Mutating a helical minibinder against an Aeromicrobium DUF3052 domain-containing protein

Target sequence: MSTDVTNAEKLRISDGFVVWVIGTTVEETSLLDPMPEGAEMIETRDEEEPEPVDAAILFADERTQLADSFDEVLPQLGSIPVVWVAFPVHDDQIGEDAIQELVADYGWYAVESILLDDSFAALRIEQE

Starting binder, 63 residues: PSFDEAHRLNLEARAAYRALKQDIKENGGSPEQRARLEELKALRFLRYDQFKVAFAEHERANQ

This is the structural model for those sequences.
């Protein structure tokens, strides 16, 4: 048996974290399993009085989807301590460089890149 | 507070807020319960802000 670091650990997700997942499919949310003790994923937030979340993960498989998602959620991202963009590896539609260019237009920048598995990677971003 | 303590306090405040909010949703809320909910909401955001500072320091120290 291998005692590998989990994807949640790679994503800096700790016990009890509320993780907001954006733009996902059922298959993509399984990437986060197993979650730390007491941690939870949410797919929707109350737009008028959103509860605090500890991390956000924007799943995107093309630039237009990422841009639309980012435009929609941008006002809520600045208060979230951990923000990732997860994307498929080996895909012509989106890659690390395209993501960095897109978020830079909004004043965000990439600070860390990791592999989740052989199909997905994630780029941690922060606001300037 | 240490990162562990700030994290624990954050989780406690969240749990207290969510429990009362759910009780009000299921059973109706008296004016007193709704006032208490606003107090718990304020505490939750205070503990969350304190946690964010502690988390940022913790992450920096472990780079």

The target site consisted mostly of loops, with acidic residues (E49, E51, D54) beside nonpolar ones (F17, P52, P81). Binder helix 1 lay along target D15 to V18, and helix 2 crossed the two prolines. All structures and outcomes were computed predictions, with nothing measured in a laboratory. Each candidate was made from, and compared with, the best design so far, called the parent sequence. Residues below belong to the binder unless marked as the target's.

1. K41R exchanged a helix 2 lysine, salt-bridged to target E49, for another positive residue. Predicted binding was essentially unchanged, and the parent sequence stayed. The arginine could not be placed reliably, but keeping the charge brought no evident advantage.

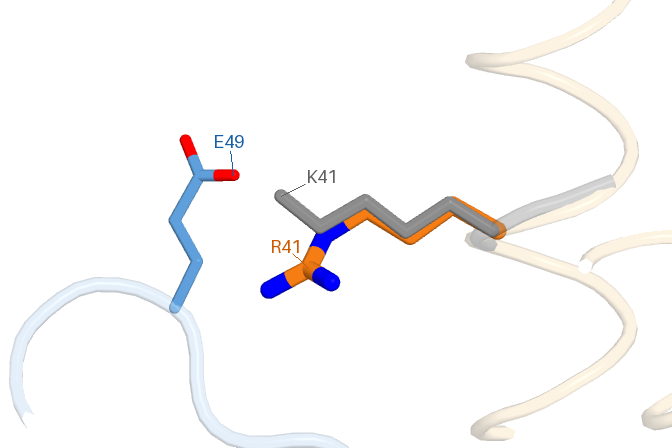
K41R near target E49, with the old side chain gray, the new one orange and target residues blue. Each close-up shows one of several predicted models, with close polar atoms joined by dashes; a bond that most other predictions lack is treated as absent in the text.

2. K41E+F51E reversed the charge facing target E49 and replaced a helix 2 ring resting on target F17. Predicted binding was reduced. No dependable pose emerged, so charge repulsion and lost nonpolar contact are only possible explanations.

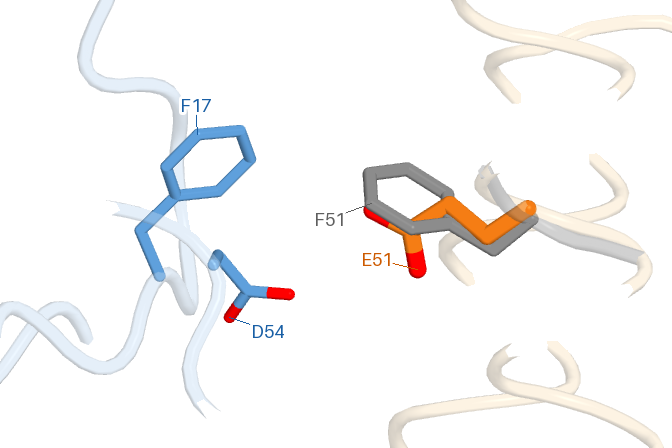
F51E laid onto the parent's pose, with target F17 and D54.

3. R44Y replaced a helix 2 arginine that lay against target E51 and P52 and formed a salt bridge with the glutamate. Predicted binding was much stronger, and this became the parent sequence. Y44 touched both residues without the salt bridge, suggesting that a flat ring suited this surface better than a flexible, charged chain.

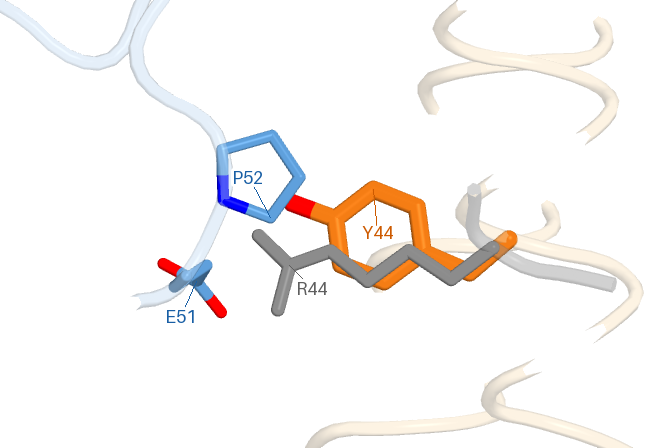
R44Y beside target E51 and P52.

4. Y48H altered a helix 2 tyrosine that contacted target P52 and V53 and hydrogen-bonded to the target backbone at V53 and S79. The candidate came out far behind in the prediction. H48 kept target P52 and bonded to target D54, but both backbone bonds vanished, and F55 left target P81 and V82. These losses probably outweighed the new bond.

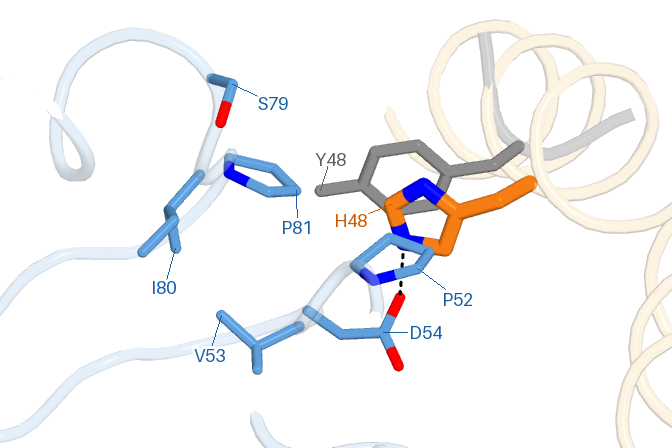
Y48H among target P52, V53, D54 and S79.

5. L11V+Y48H combined the same histidine substitution with a shortening of the helix 1 leucine touching target G16. Predicted binding improved, and both mutations were carried forward. V11 still touched target G16, while H48 now met target P52, V53 and P81 and bonded to target D54 and the V53 backbone. N10 also bonded to target D54. Because only L11V distinguished this candidate from the last, the smaller residue may have let the helices settle in a way that suited histidine.

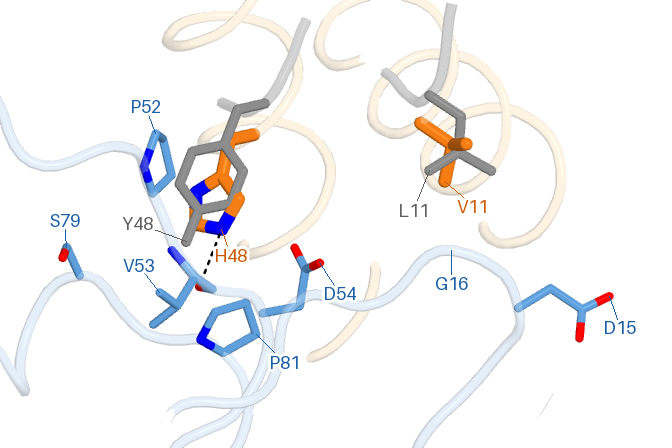
L11V+Y48H with target G16, P52, V53, D54 and P81.

6. F45Y+K52R made conservative changes in helix 2, where F45 touched target P52 and K52 lay along target S79 and P81, bonding to the target G78 backbone. The pair was predicted to be harmless but no real gain, and was not kept. Y45 added a backbone bond to target P50 while R52 lost the one to target G78, perhaps an even trade.

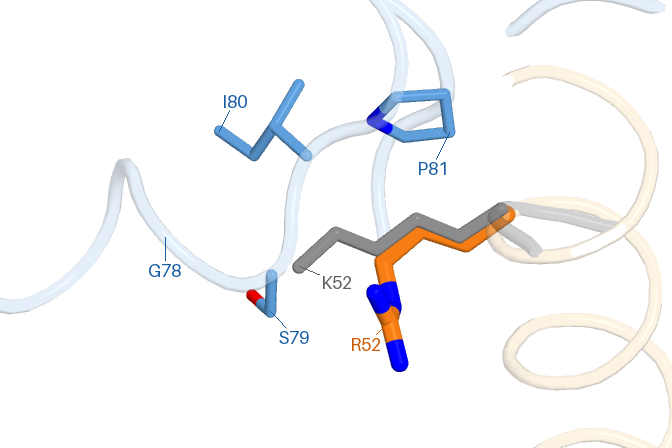
K52R beside target G78 to P81.

7. R18Y+F45E removed a helix 1 arginine paired with target E40 and E51, along with the ring on target P52. Predicted binding was much weaker. The new contacts were uncertain, but losing a positive charge and adding a negative one probably suited this acidic region poorly.

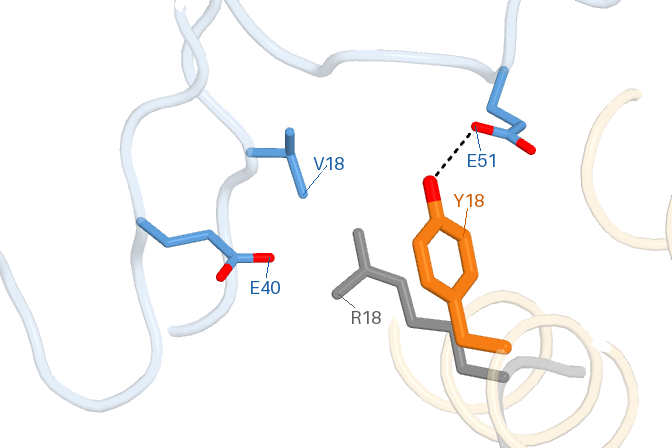
R18Y near target V18, E40 and E51.

8. H7N+K52F changed a helix 1 histidine that touched target D15 and F17 and bonded to the former's backbone, plus the lysine bonded to target G78. The combination was predicted to be very harmful. N7 only grazed the target, and F52 stayed against target S79 and P81 without the hydrogen bond. Either loss could have contributed.

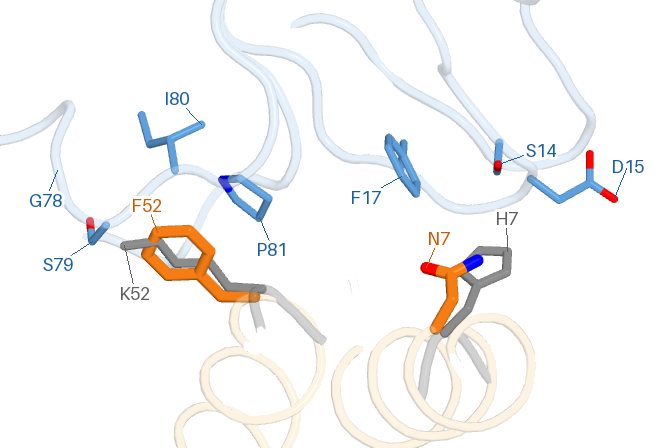
H7N+K52F with target D15, F17, G78, S79 and P81.

9. R14N+F55L shortened two residues. In helix 1, R14 had touched target V18, bonded to the target G16 backbone and paired with target D54; F55 had covered target R12, P81 and V82. Predicted binding was greatly reduced. No reliable pose resulted, though the smaller side chains plausibly could not reach these partners.

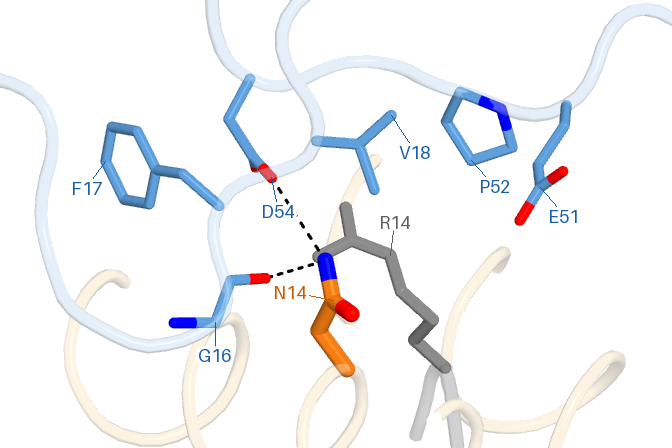
R14N near target G16, V18 and D54.

10. H7S+Y17E replaced the histidine on target D15 and F17 and a helix 1 tyrosine lying against target E51. This candidate was predicted to bind far more weakly. S7 made no consistent contact, E17 sat near the like charge of target E51, and Y44 lost a hydrogen bond to that target glutamate. Both lost contact and repulsion may have mattered.

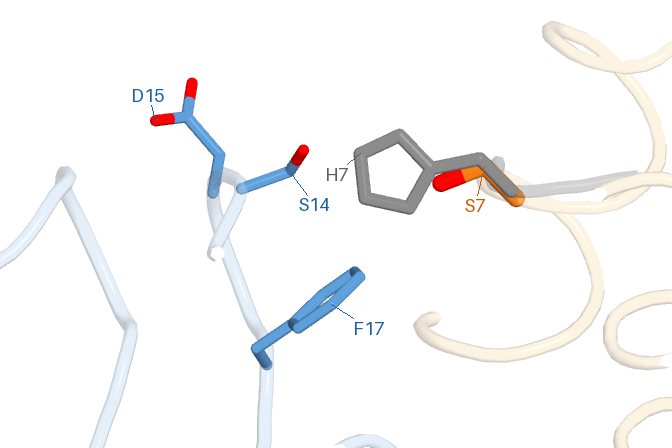
H7S beside target S14, D15 and F17.

11. H7N alone revisited the position facing target D15 and F17. It fell far behind in the prediction. N7 retained the backbone bond and the contact with target F17, but no longer nestled against target D15. The histidine ring seems important, although so small a contact change does not fully explain the drop.

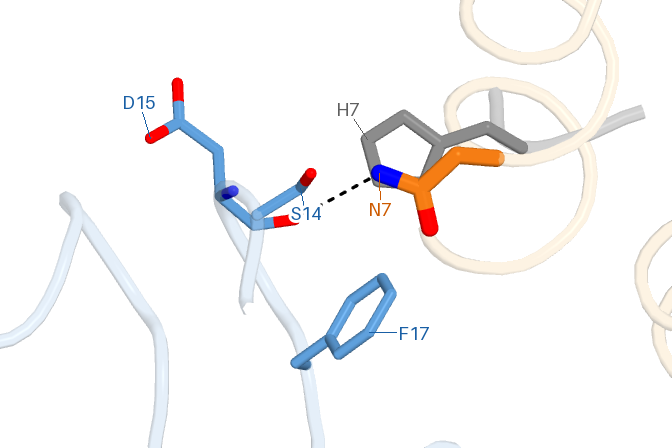
H7N beside target S14, D15 and F17.

12. K41N+F51M replaced the lysine paired with target E49 and the ring touching target F17 and P81. The candidate came out ahead in the prediction and became the parent sequence. N41 had no stable partner, but K21 took over the salt bridge, and M51 lay against target F17 and D54. Flexible methionine may have fitted better, though neither mutation was tested alone.

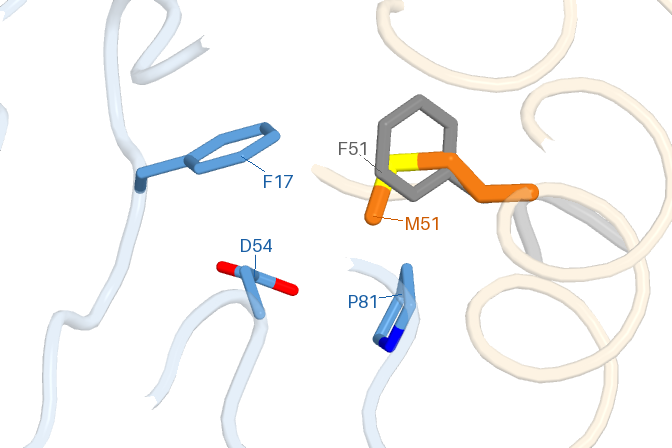
F51M among target F17, D54 and P81.

13. M51R+K52E put a charge at the position touching target F17 and D54 and reversed the one along target G78 to P81. Predicted binding was sharply reduced. The binder shifted, with R51 bonding to the target D15 backbone, H7 losing its hold there, and E52 approaching target D54. Like-charge repulsion and lost nonpolar contact were plausible causes.

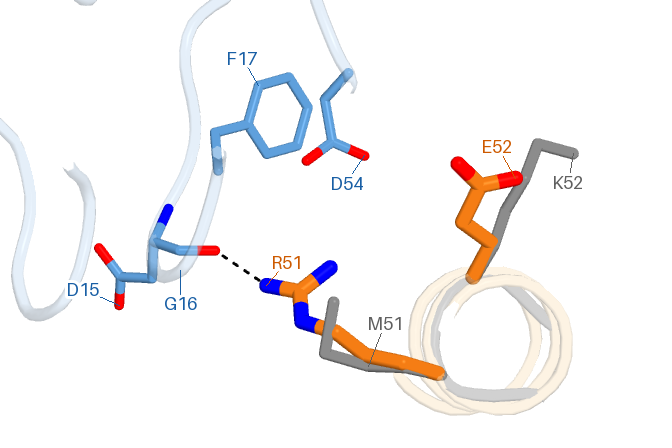
M51R+K52E with target D15, F17 and D54, the old binder laid onto the new pose.

14. Y44E+H48M removed two rings that lay on target P52 and hydrogen-bonded to target E51 and D54, respectively. Predicted binding was far weaker, and the pose was unresolved. Glutamate may have been repelled by the acidic loop, while methionine could not reproduce histidine's hydrogen bonds.

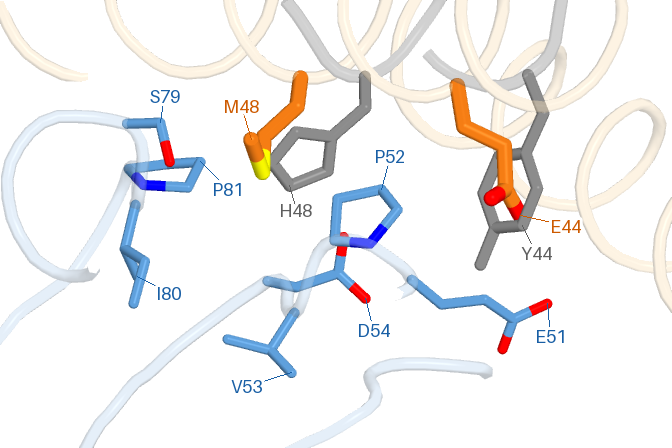
Y44E+H48M near target E51, P52, V53 and D54.

15. R14L+Y17H exchanged the arginine linking target G16 and D54 and the tyrosine on target E51. The pair was predicted to be highly damaging, with no trustworthy pose. As in candidate 9, losing the arginine's polar bonds was a likely factor, but a second mutation clouded the comparison.

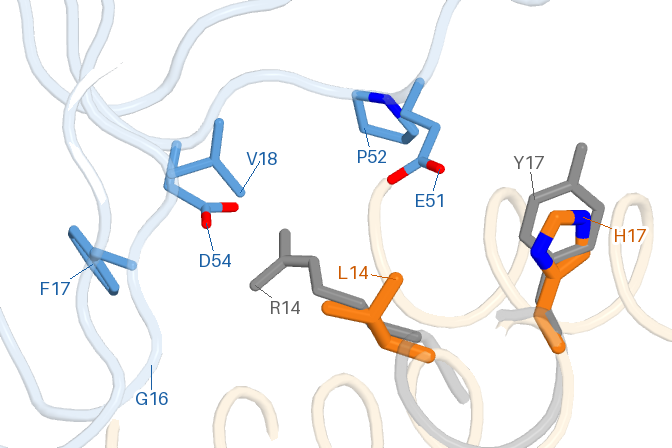
R14L+Y17H laid onto the parent's pose, with target G16, E51 and D54.

16. Y44R+M51R put arginines in place of the tyrosine on target E51 and P52 and the methionine on target F17 and D54. The result was predicted to bind much more weakly. In a different pose, R44 paired with target D46 and E51, and R51 bonded to the target backbone at G16 and G38. The new polar contacts apparently did not compensate for the original fit.

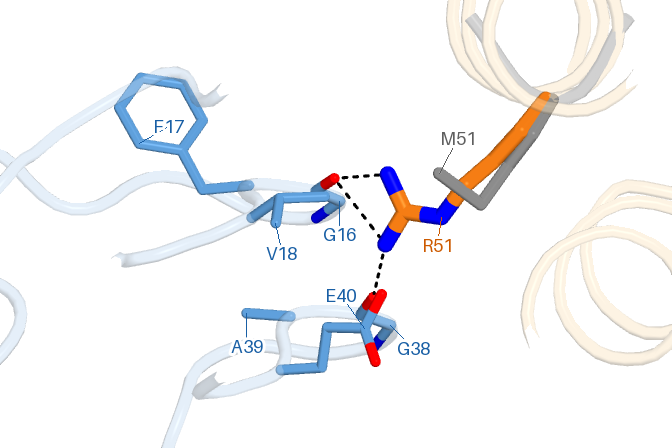
M51R with target G16, F17 and G38, the old binder laid onto the new pose.

17. H48Y restored tyrosine where histidine touched target P52, V53 and P81 and bonded to target D54. Predicted binding was greatly reduced. Y48 regained its backbone bond to target S79, but neither it nor N10 bonded to target D54. Together with candidate 4, this suggested that the preferred ring depended on the surrounding sequence.

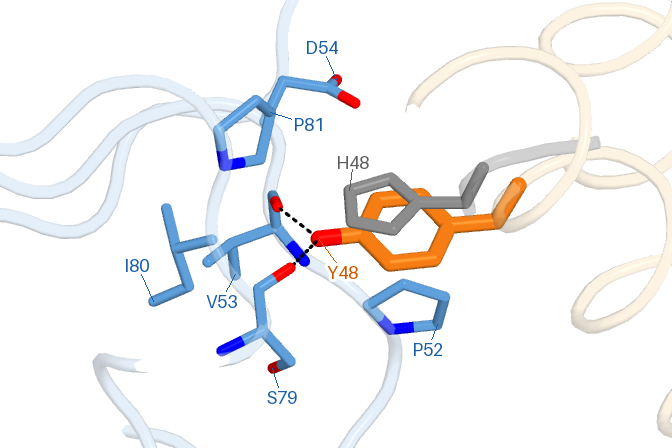
H48Y among target P52, V53, D54, S79 and P81.

Candidate 12, carrying L11V+K41N+R44Y+Y48H+F51M, was the best overall. Its interface was modelled with confidence, and it was predicted to bind much more tightly than the starting binder.

Final sequence: PSFDEAHRLNVEARAAYRALKQDIKENGGSPEQRARLEELNALYFLRHDQMKVAFAEHERANQ

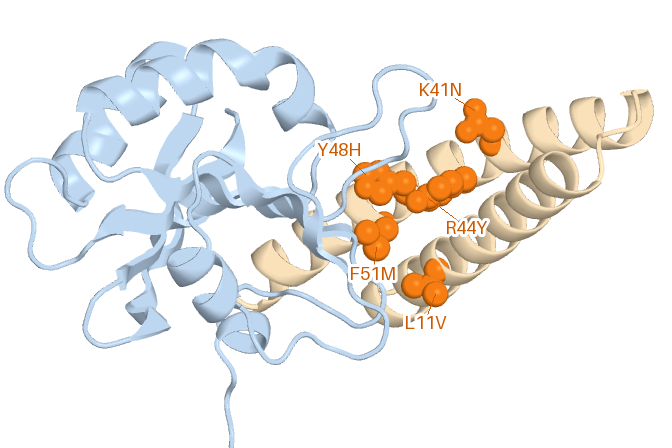
The final complex, with the target pale blue, the binder pale orange and the mutated side chains as orange spheres.

The predictions favored a binder that combined rings against the target's loops with positive charges near its acids. On helix 1, that meant histidine at position 7 against target D15 and F17 and, on the weaker evidence of paired mutations, arginines at 14 and 18 reaching target D54, E40 and E51. On helix 2, it meant tyrosine at 44 over target E51 and P52, and histidine at 48 bonding to target D54, provided valine occupied position 11. Nonpolar side chains at 45, 51 and 55 and a positive one at 52 completed the favored surface. The predictions argued against shrinking residue 7, placing glutamate near the target's E49 to D54 loop, and using arginine at 44 or, less certainly, 51, despite the nearby negative charge.